Biochemist: The site on this putative PIN family toxin, from a bacterial toxin-antitoxin system, mixes greasy side chains with charges of both signs. How does a small helical binder cover the former without stranding the latter? Here are the sequences.

Target: MKVVLDSNIYIAAFSSRGLCSSLFELCLDSTTILISEHIISEVSKNLIKKIKLPADKTNDIIIYLREQCIVKGYKKLSEKVCRDADDDNILALACDNRADYIITGDKDLLVLKKFDLIPIIDPREFWIIIKSKEGNSKNTMN

Starting 64-residue minibinder: QKEVTDEEFFAAEAKLFEILEERGMSEAELEAFLEENFPGDNAQHQMDRRIYVRLWRAYLMIYQ

Predicted starting complex, target first:
């Protein structure tokens, strides 16, 4: 199973404790996380500027992301879909690399419900899906 | 074996990070913590143990 997490999921995962940090590690355990250079850049910028992490800690996090996730390129969407170009980059990454899920808290993405048959769901919903699937180990995807 | 609720999962996670921040945690201490909170062999407990091992390892890598 291949998943795309938006930039804010990573930022929350490394700036606080709770759902996003546990979800990120659950995704590393049970899925393949696809990440782009654009997402890495956004995470780095926001950890430094908004969260105020020291640059050395931010760099350690970026090294960890590159080691644990699969860095992928993608073709840009042929048409604008979202008002925010960063959201279109998330969609393009997922579509071009055939992700199974897009996980985001962004309401502008969530309102689409799916893109190119790829479900767009919030972190709590995905946590429930993965925990239920792994808990049963059988016949959960029918 | 008793299933772990999401509330119990995140309450135990808060305790894990409290210990890590105060004094750190060895691998042996982590195993004792996991046995206390996730003692069963069922799939849910095994998954929760793996998540916690990953949280612990990531903390040491990033914040040590």
């Amino acid at each position: 199973m291949k998943v795309v997490l938006d930039s804010n999921i990573y930022i929350a995962a490394f700036s606080s404790r709770g759902l996003c940090s546990s979800l990120f590690e659950l995704c590393l355990d049970s899925t393949t996380i696809l990440i782009s250079e654009h997402i890495i850049s956004e995470v780095s910028k926001n950890l430094i500027k908004k969260i105020k992490l020291p640059a050395d800690k931010t760099n350690d996090i970026i090294i960890y992301l590159r080691e644990q996730c699969i860095v992928k390129g993608y073709k840009k969407l042929s048409e604008k879909v979202c008002r925010d170009a960063d959201d279109d980059n998330i969609l393009a990454l997922a579509c071009d690399n055939r992700a199974d899920y897009i996980i985001t808290g962004d309401k502008d993405l969530l309102v689409l419900k799916k893109f190119d048959l790829i479900p767009i769901i919030d972190p709590r919903e995905f946590w429930i899906i993965i925990k239920s699937k792994e808990g049963n180990s059988k016949n959960t995807m029918n | 074996q008793k299933e772990v609720t999401d509330e119990e999962f995140f309450a135990a996670e808060a305790k894990l990070f409290e210990i890590l921040e105060e004094r750190g945690m060895s691998e042996a201490e982590l195993e004792a913590f996991l046995e206390e909170n996730f003692p069963g062999d069922n799939a849910q407990h095994q998954m929760d143990r793996r998540i916690y091992v990953r949280l612990w390892r990531a903390y040491l890598m990033i914040y040590q």

Structural biologist: It lays its first and third helices across a mostly helical surface. Every structure and outcome here is computed, not measured. Each candidate is compared with the incumbent, the best design so far.

Biochemist: The binder's Arg50, in helix 3, lies against target Asp29 and forms a salt bridge with it. Assess whether Arg50Leu damages predicted binding.

Structural biologist: It does, severely, and the model finds no reliable pose. Leucine cannot pair with a carboxylate, which probably leaves Asp29 uncompensated.

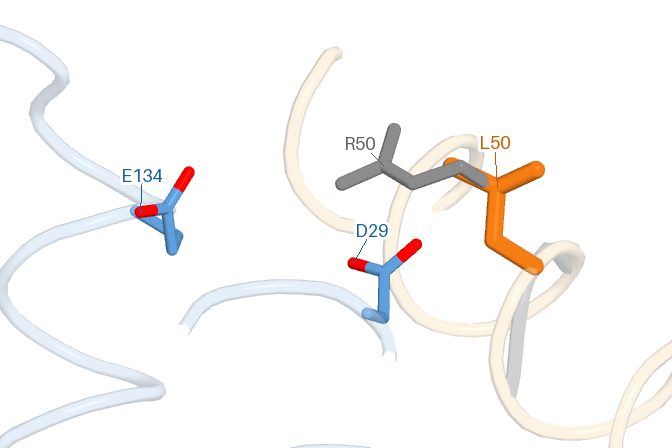
Arg50Leu overlaid on the earlier pose near target Asp29 and Glu134, with the old side chain gray, the new one orange and target residues blue. Throughout, dashed lines are the polar contacts of just the one model drawn; the text goes by what most predictions agree on, which may be fewer bonds.

Biochemist: In helix 1, Glu13 hydrogen-bonds to the target's Ser21, Ser22 and Gly18 backbone, Ala14 has no stable partner, and Phe17 rests on target Arg17. Do Glu13Gln, Ala14Asp and Phe17Tyr impair binding?

Structural biologist: No, predicted binding improves, and this becomes the incumbent. Gln13 keeps those hydrogen bonds and also nestles against Gly18, Tyr17 stays on Arg17, and Asp14 has no lasting contact. A neutral amide may be cheaper to bury than a carboxylate, but no single replacement can take the credit.

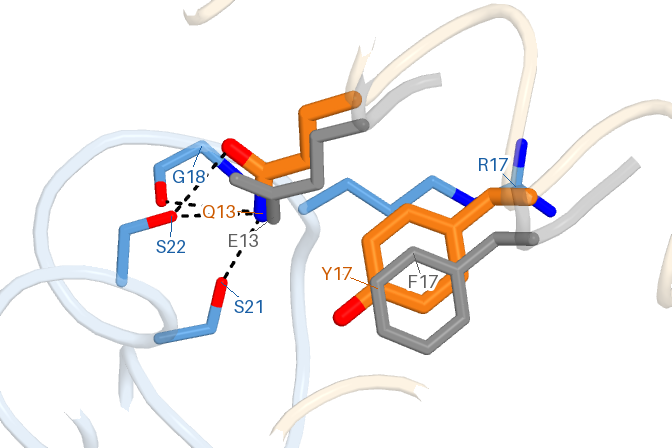
Glu13Gln and Phe17Tyr with target Arg17, Gly18, Ser21 and Ser22.

Biochemist: The binder's Phe10 covers target Gly18, Leu19 and Trp127, near Gln13's hydrogen bonds. Rate Phe10Trp with Gln13Leu: helps, hurts, or neutral?

Structural biologist: Hurts badly in the prediction, with no dependable pose. Leucine's side chain cannot hydrogen-bond to the serines, and tryptophan may be too bulky. Either could be responsible.

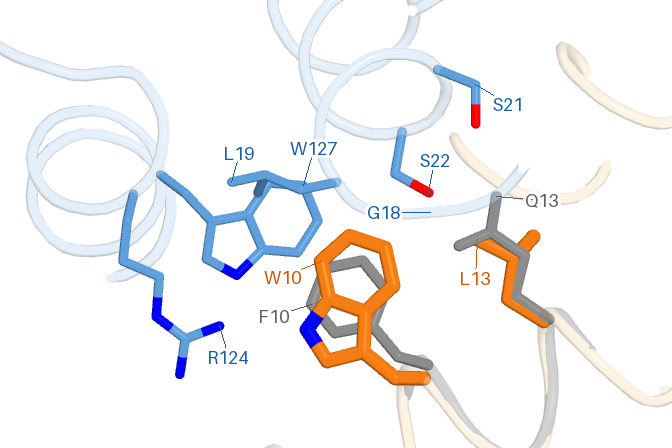
Phe10Trp and Gln13Leu overlaid on the earlier pose, with target Gly18, Leu19, Ser21, Ser22 and Trp127.

Biochemist: In helix 3, Arg54 lies along target Glu25 and Leu28, pairing with Glu25's charge, while Tyr63 hydrogen-bonds to the backbone of target Phe14. Assess whether Phe10Met, Arg54Ala and Tyr63Phe together damage binding.

Structural biologist: They do; predicted binding suffers greatly, and the placement is uncertain. An aromatic ring, a charge and a hydroxyl disappear together, so their costs cannot be separated.

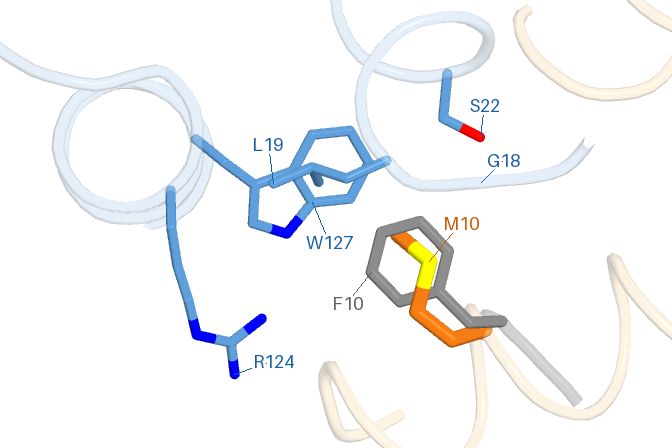
Phe10Met with target Gly18, Leu19 and Trp127.

Biochemist: The binder's terminal Gln1 has no regular contact, and its Asp48, in helix 3, pairs with target Lys131. Do Gln1Leu and Asp48Thr impair binding?

Structural biologist: Yes, heavily, the model says. Neither new residue holds on to the target, although binder Val4 gains a backbone hydrogen bond to Lys131. The lost salt bridge is the likelier cause, though it isn't isolated.

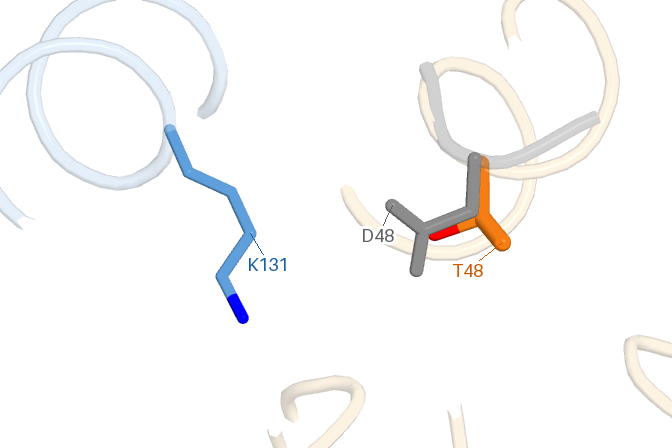
Asp48Thr with target Lys131.

Biochemist: The binder's Tyr17 rests on target Arg17, and its Ile51 sits against target Ser22 and Leu26 from helix 3. Rate Tyr17Trp with Ile51Ser.

Structural biologist: A large predicted loss, and no credible pose emerges. Small, polar serine could leave Leu26 uncovered, but this pair alone cannot assign blame.

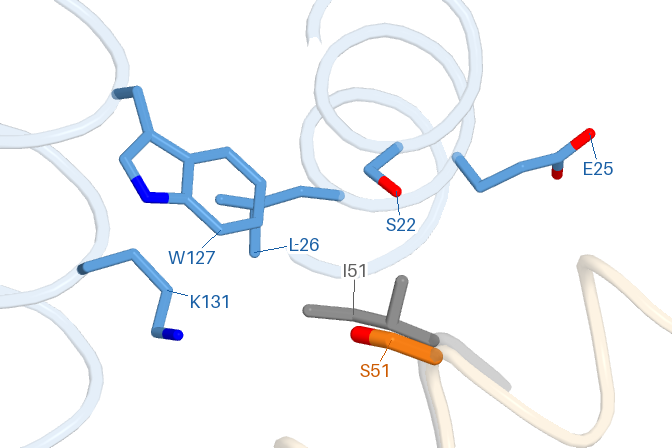
Ile51Ser overlaid on the earlier pose, with target Ser22, Leu26 and Trp127.

Biochemist: Assess whether Tyr17Trp alone, changing the ring on target Arg17, damages binding.

Structural biologist: It doesn't; predicted binding is about the same, and Tyr17 stays. Tryptophan still lies on Arg17, which binder Gln13 and Asp14 now touch too, Asp14 through a salt bridge. Either ring can plausibly accommodate a guanidinium group. That points to Ile51Ser as the previous candidate's problem.

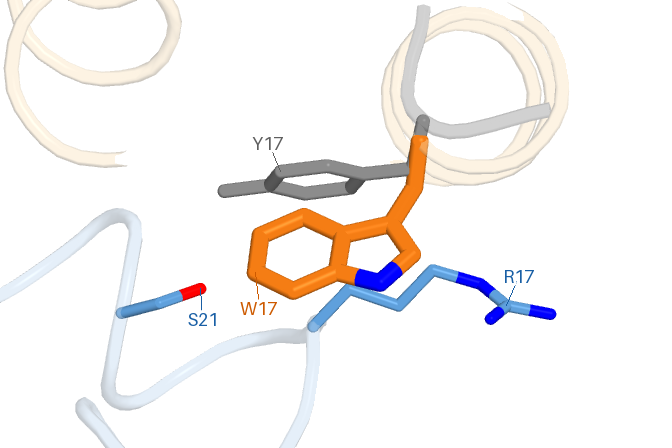
Tyr17Trp with target Arg17 and Ser21.

Biochemist: The binder's Glu18, in helix 1, only grazes target Arg17, and its Leu55, in helix 3, contacts target Ser21 and Glu25. Do Glu18Leu and Leu55Phe impair binding?

Structural biologist: Yes, predicted binding falls sharply. Leu18 finds no stable partner, and Phe55 meets Ser22 and Glu25. The binder gains contacts with target Trp127 and Tyr64, but its Phe9 leaves Ser22 and its Gln13 no longer nestles against Gly18. The ring may crowd helix 1, though losing an acid near Arg17 could also matter.

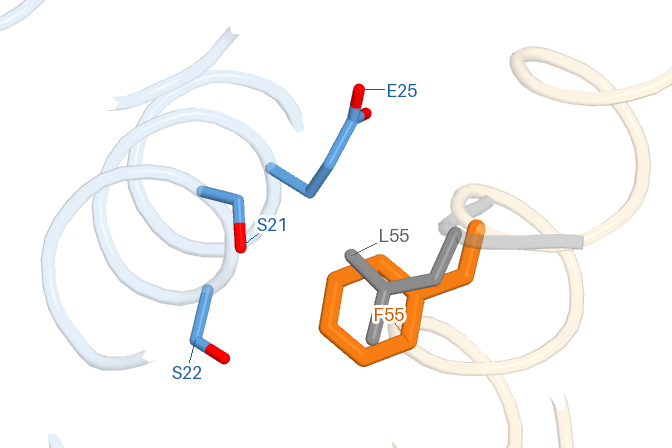
Leu55Phe with target Ser21, Ser22 and Glu25.

Biochemist: The binder's loop residue Asn42 has no consistent contact, and Ala43, starting helix 3, just brushes target Gly135. Rate Asn42Gln with Ala43Pro.

Structural biologist: They hurt greatly in the model, which cannot settle on a pose. Such sparse contacts don't explain it; the backbone entering the helix may be disturbed.

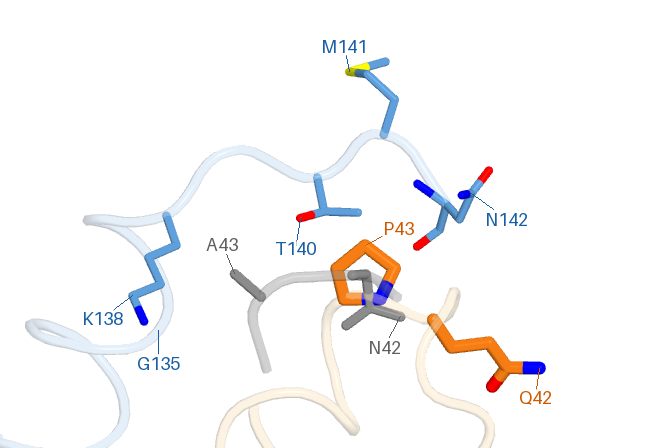
Asn42Gln and Ala43Pro overlaid on the earlier pose, near target Gly135 and Lys138.

Biochemist: Assess whether Gln1Asp, at the binder's unengaged terminus, damages binding.

Structural biologist: It doesn't; predicted binding is essentially stable, and the incumbent stands. Asp1 is equally unengaged. That tolerance fits the suspicion about Asp48Thr, without clearing leucine at position 1.

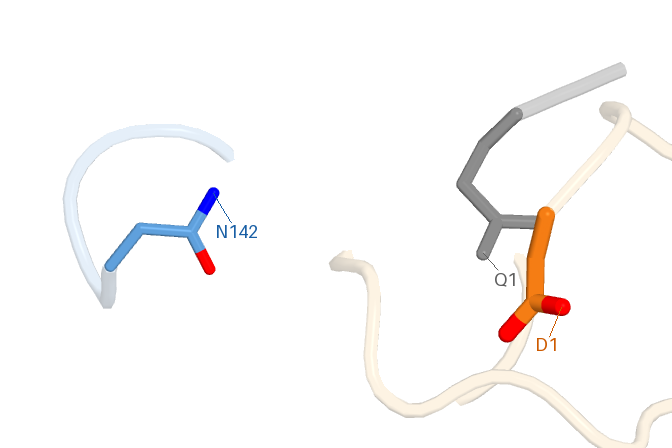
Gln1Asp with target Asn142.

Biochemist: Does Ala43Tyr, at that light touch on target Gly135, impair binding?

Structural biologist: Yes, the predicted loss is large. The binder shifts, and Tyr43 has no persistent contact. Presumably the original arrangement leaves too little room for a ring.

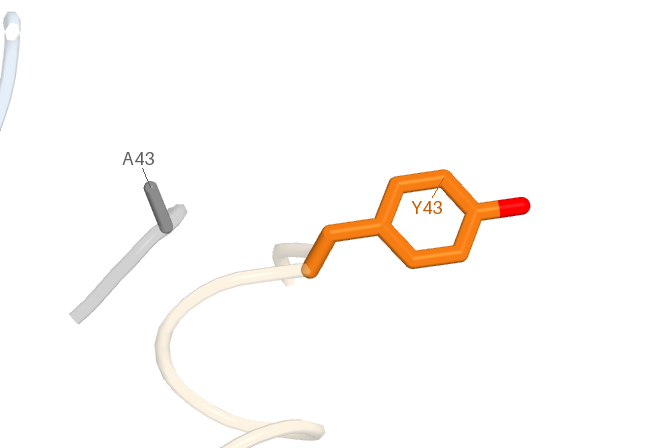
Ala43Tyr, with the old binder overlaid on the new pose and no target residue near enough to draw.

Biochemist: Rate Ala43Val with Leu55Phe, where the binder approaches target Gly135 and contacts Ser21 and Glu25, respectively.

Structural biologist: Strongly harmful in the prediction, with no trustworthy pose. Both add bulk, and both positions have figured in earlier losses, so crowding at either is plausible.

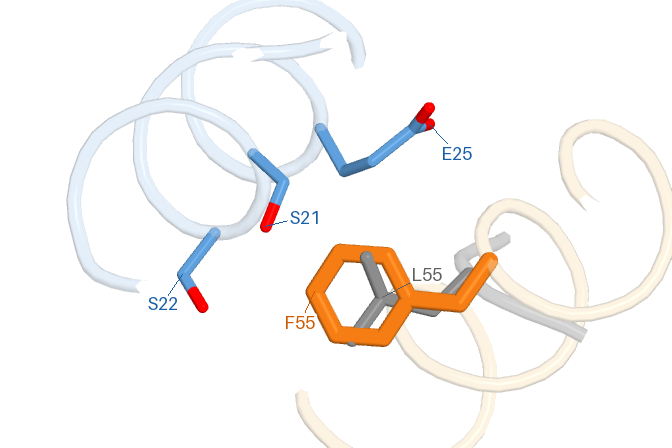
Leu55Phe with target Ser21, Ser22 and Glu25.

Biochemist: Back to the binder's Phe10 on target Leu19 and Trp127, Arg54 on Glu25, and Tyr63 at the Phe14 backbone. Assess whether Phe10Gln, Arg54Lys and Tyr63Phe damage binding.

Structural biologist: They do; modelled binding suffers severely, and the pose is unresolved. Keeping a positive charge at 54 doesn't save this combination. Lysine lacks arginine's broad hydrogen-bonding head, but polar glutamine on a greasy patch is just as suspect.

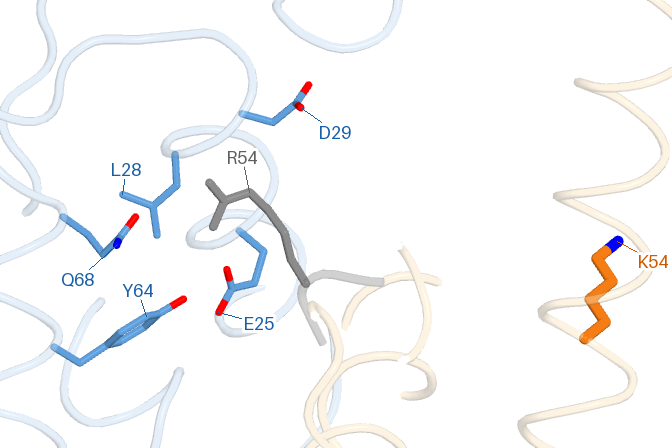
Arg54Lys overlaid on the earlier pose, with target Glu25, Leu28, Asp29 and Gln68.

Biochemist: Does Ile51Met, at the contact with target Ser22 and Leu26, impair binding?

Structural biologist: Yes, predicted binding drops steeply. Met51 keeps both partners and reaches Glu25. Binder Phe10 gains target Ser22 and binder Arg54 gains Asp29, while Gln13 loses its close fit against Gly18. More contacts needn't mean a better fit. Taken with serine, this suggests the spot needs isoleucine's compact, branched shape as well as its hydrophobicity.

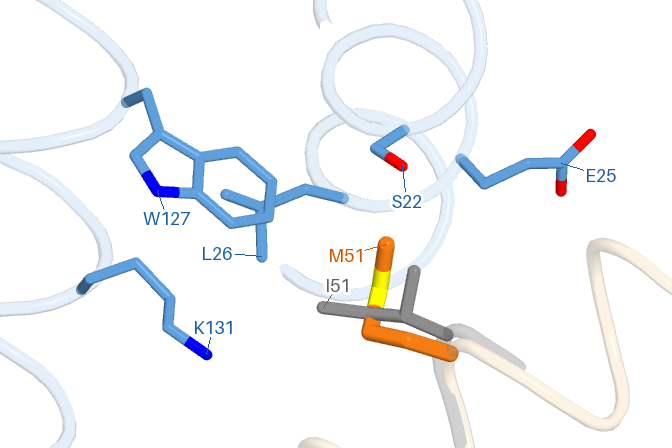
Ile51Met with target Ser22, Glu25 and Leu26.

Biochemist: The binder's Met47, in helix 3, lies against target Leu26, Lys131 and Glu134. Rate Met47Leu.

Structural biologist: It helps predicted binding, making a new incumbent. Leu47 keeps the same partners, while binder Arg54 gains contact with target Asp29 and binder Ala58 with target Tyr64. Less flexible leucine may seat the helix better against Leu26 and the nonpolar stems of the charged residues.

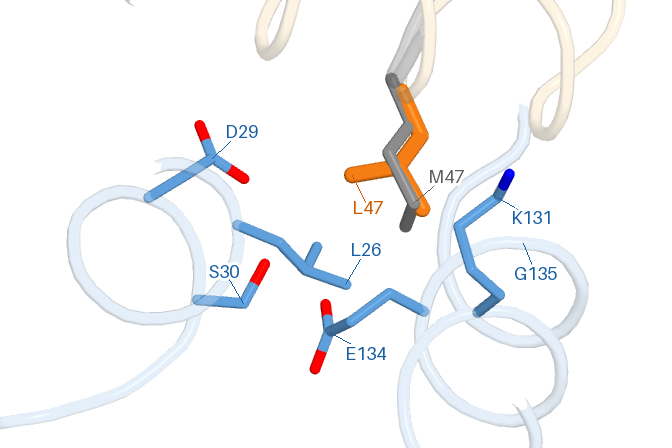
Met47Leu with target Leu26, Lys131 and Glu134.

Biochemist: The binder's Glu18 skims target Arg17, and its terminal Gln64 has no stable contact. Assess whether Glu18Asp and Gln64Asn damage binding.

Structural biologist: They don't; predicted binding improves, and both join the incumbent. Asp18 forms a salt bridge with Arg17, and binder Asp14 gains a salt bridge and a backbone hydrogen bond to that arginine. Asn64 merely brushes target Lys57. The acidic cluster is the likelier explanation, though the replacements come only as a pair.

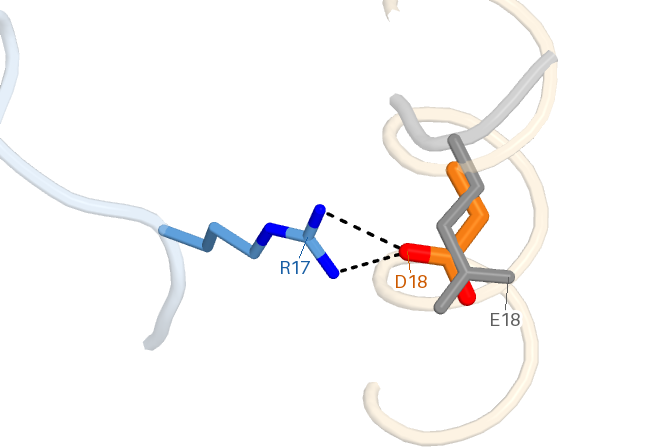
Glu18Asp with target Arg17.

Biochemist: In helix 3, Gln44 grazes target Gly135 and Leu55 contacts Ser21 and Glu25. Binder Ile62 rests on target Phe14 and Ile61, with a backbone hydrogen bond to Lys57. Do Gln44Asn, Leu55Glu and Ile62Val impair binding?

Structural biologist: Yes, drastically, by prediction. The binder moves, none of the new residues keeps a steady contact, and its Ala43 comes away from Gly135. Glu55 could repel target Glu25, and valine offers less hydrophobic surface, but neither effect is isolated.

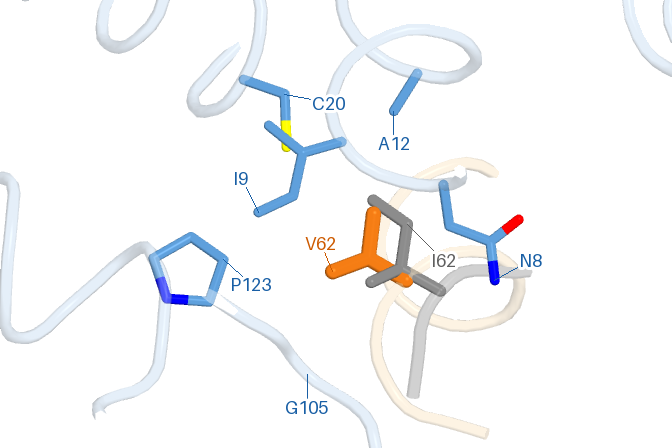
Ile62Val, with the old binder overlaid on the new pose, near target Ile9, Ala12, Cys20 and Pro123.

Biochemist: The binder's Arg50 still pairs with target Asp29, while its Tyr63 now only brushes target Phe14, Leu53 and Lys57. Rate Arg50His with Tyr63Phe.

Structural biologist: They hurt predicted binding plainly, though less than Arg50Leu did. His50 touches Asp29 and hydrogen-bonds to it, without a salt bridge. Phe63 keeps the faint contacts and adds one with target Ile61, while binder Ala43 loses Gly135. Mostly neutral histidine may be only a partial substitute for arginine, though Tyr63Phe could contribute.

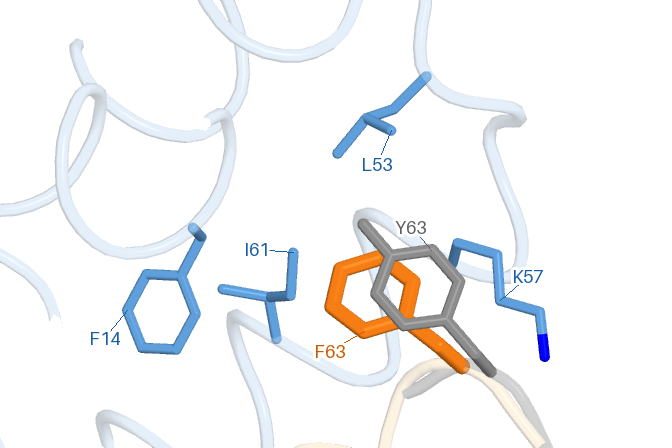
Tyr63Phe with target Phe14, Leu53, Lys57 and Ile61.

Biochemist: Which design comes out best overall?

Structural biologist: The one carrying Glu13Gln, Ala14Asp, Phe17Tyr, Glu18Asp, Met47Leu and Gln64Asn. It is predicted to bind far better than the start, with a confidently modelled interface.

Final binder: QKEVTDEEFFAAQDKLYDILEERGMSEAELEAFLEENFPGDNAQHQLDRRIYVRLWRAYLMIYN

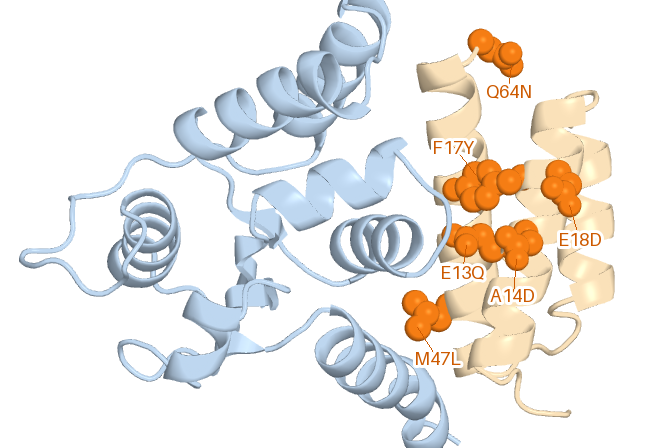
The final complex, with the target pale blue, the binder pale orange and side chains that differ from the start as orange spheres.

Biochemist: So what does this target want from a binder?

Structural biologist: The predictions favor closely fitted hydrophobic residues bordered by matched charges. On helix 3, that means Leu47 and Ile51 over target Leu26, and Arg50 facing target Asp29, each supported by single replacements. Ala43 should stay small near target Gly135.

On helix 1, they favor Gln13 hydrogen-bonding to the target's Gly18 backbone, Ser21 and Ser22, and an aromatic residue at 17 with acids at 14, 18 and 21 around target Arg17. Evidence from combined replacements also supports keeping the binder's Phe10 on target Leu19 and Trp127, Asp48 by Lys131, Arg54 and Leu55 by Glu25, and Ile62 on Phe14 and Ile61. Binder Asp6 pairs with target Arg124 and Phe9 rests on Trp127, but neither is varied.

The predictions argue against removing salt bridges, adding bulk at binder positions 43 or 55, putting an acid opposite target Glu25, or assuming that any hydrophobic side chain can stand in for another.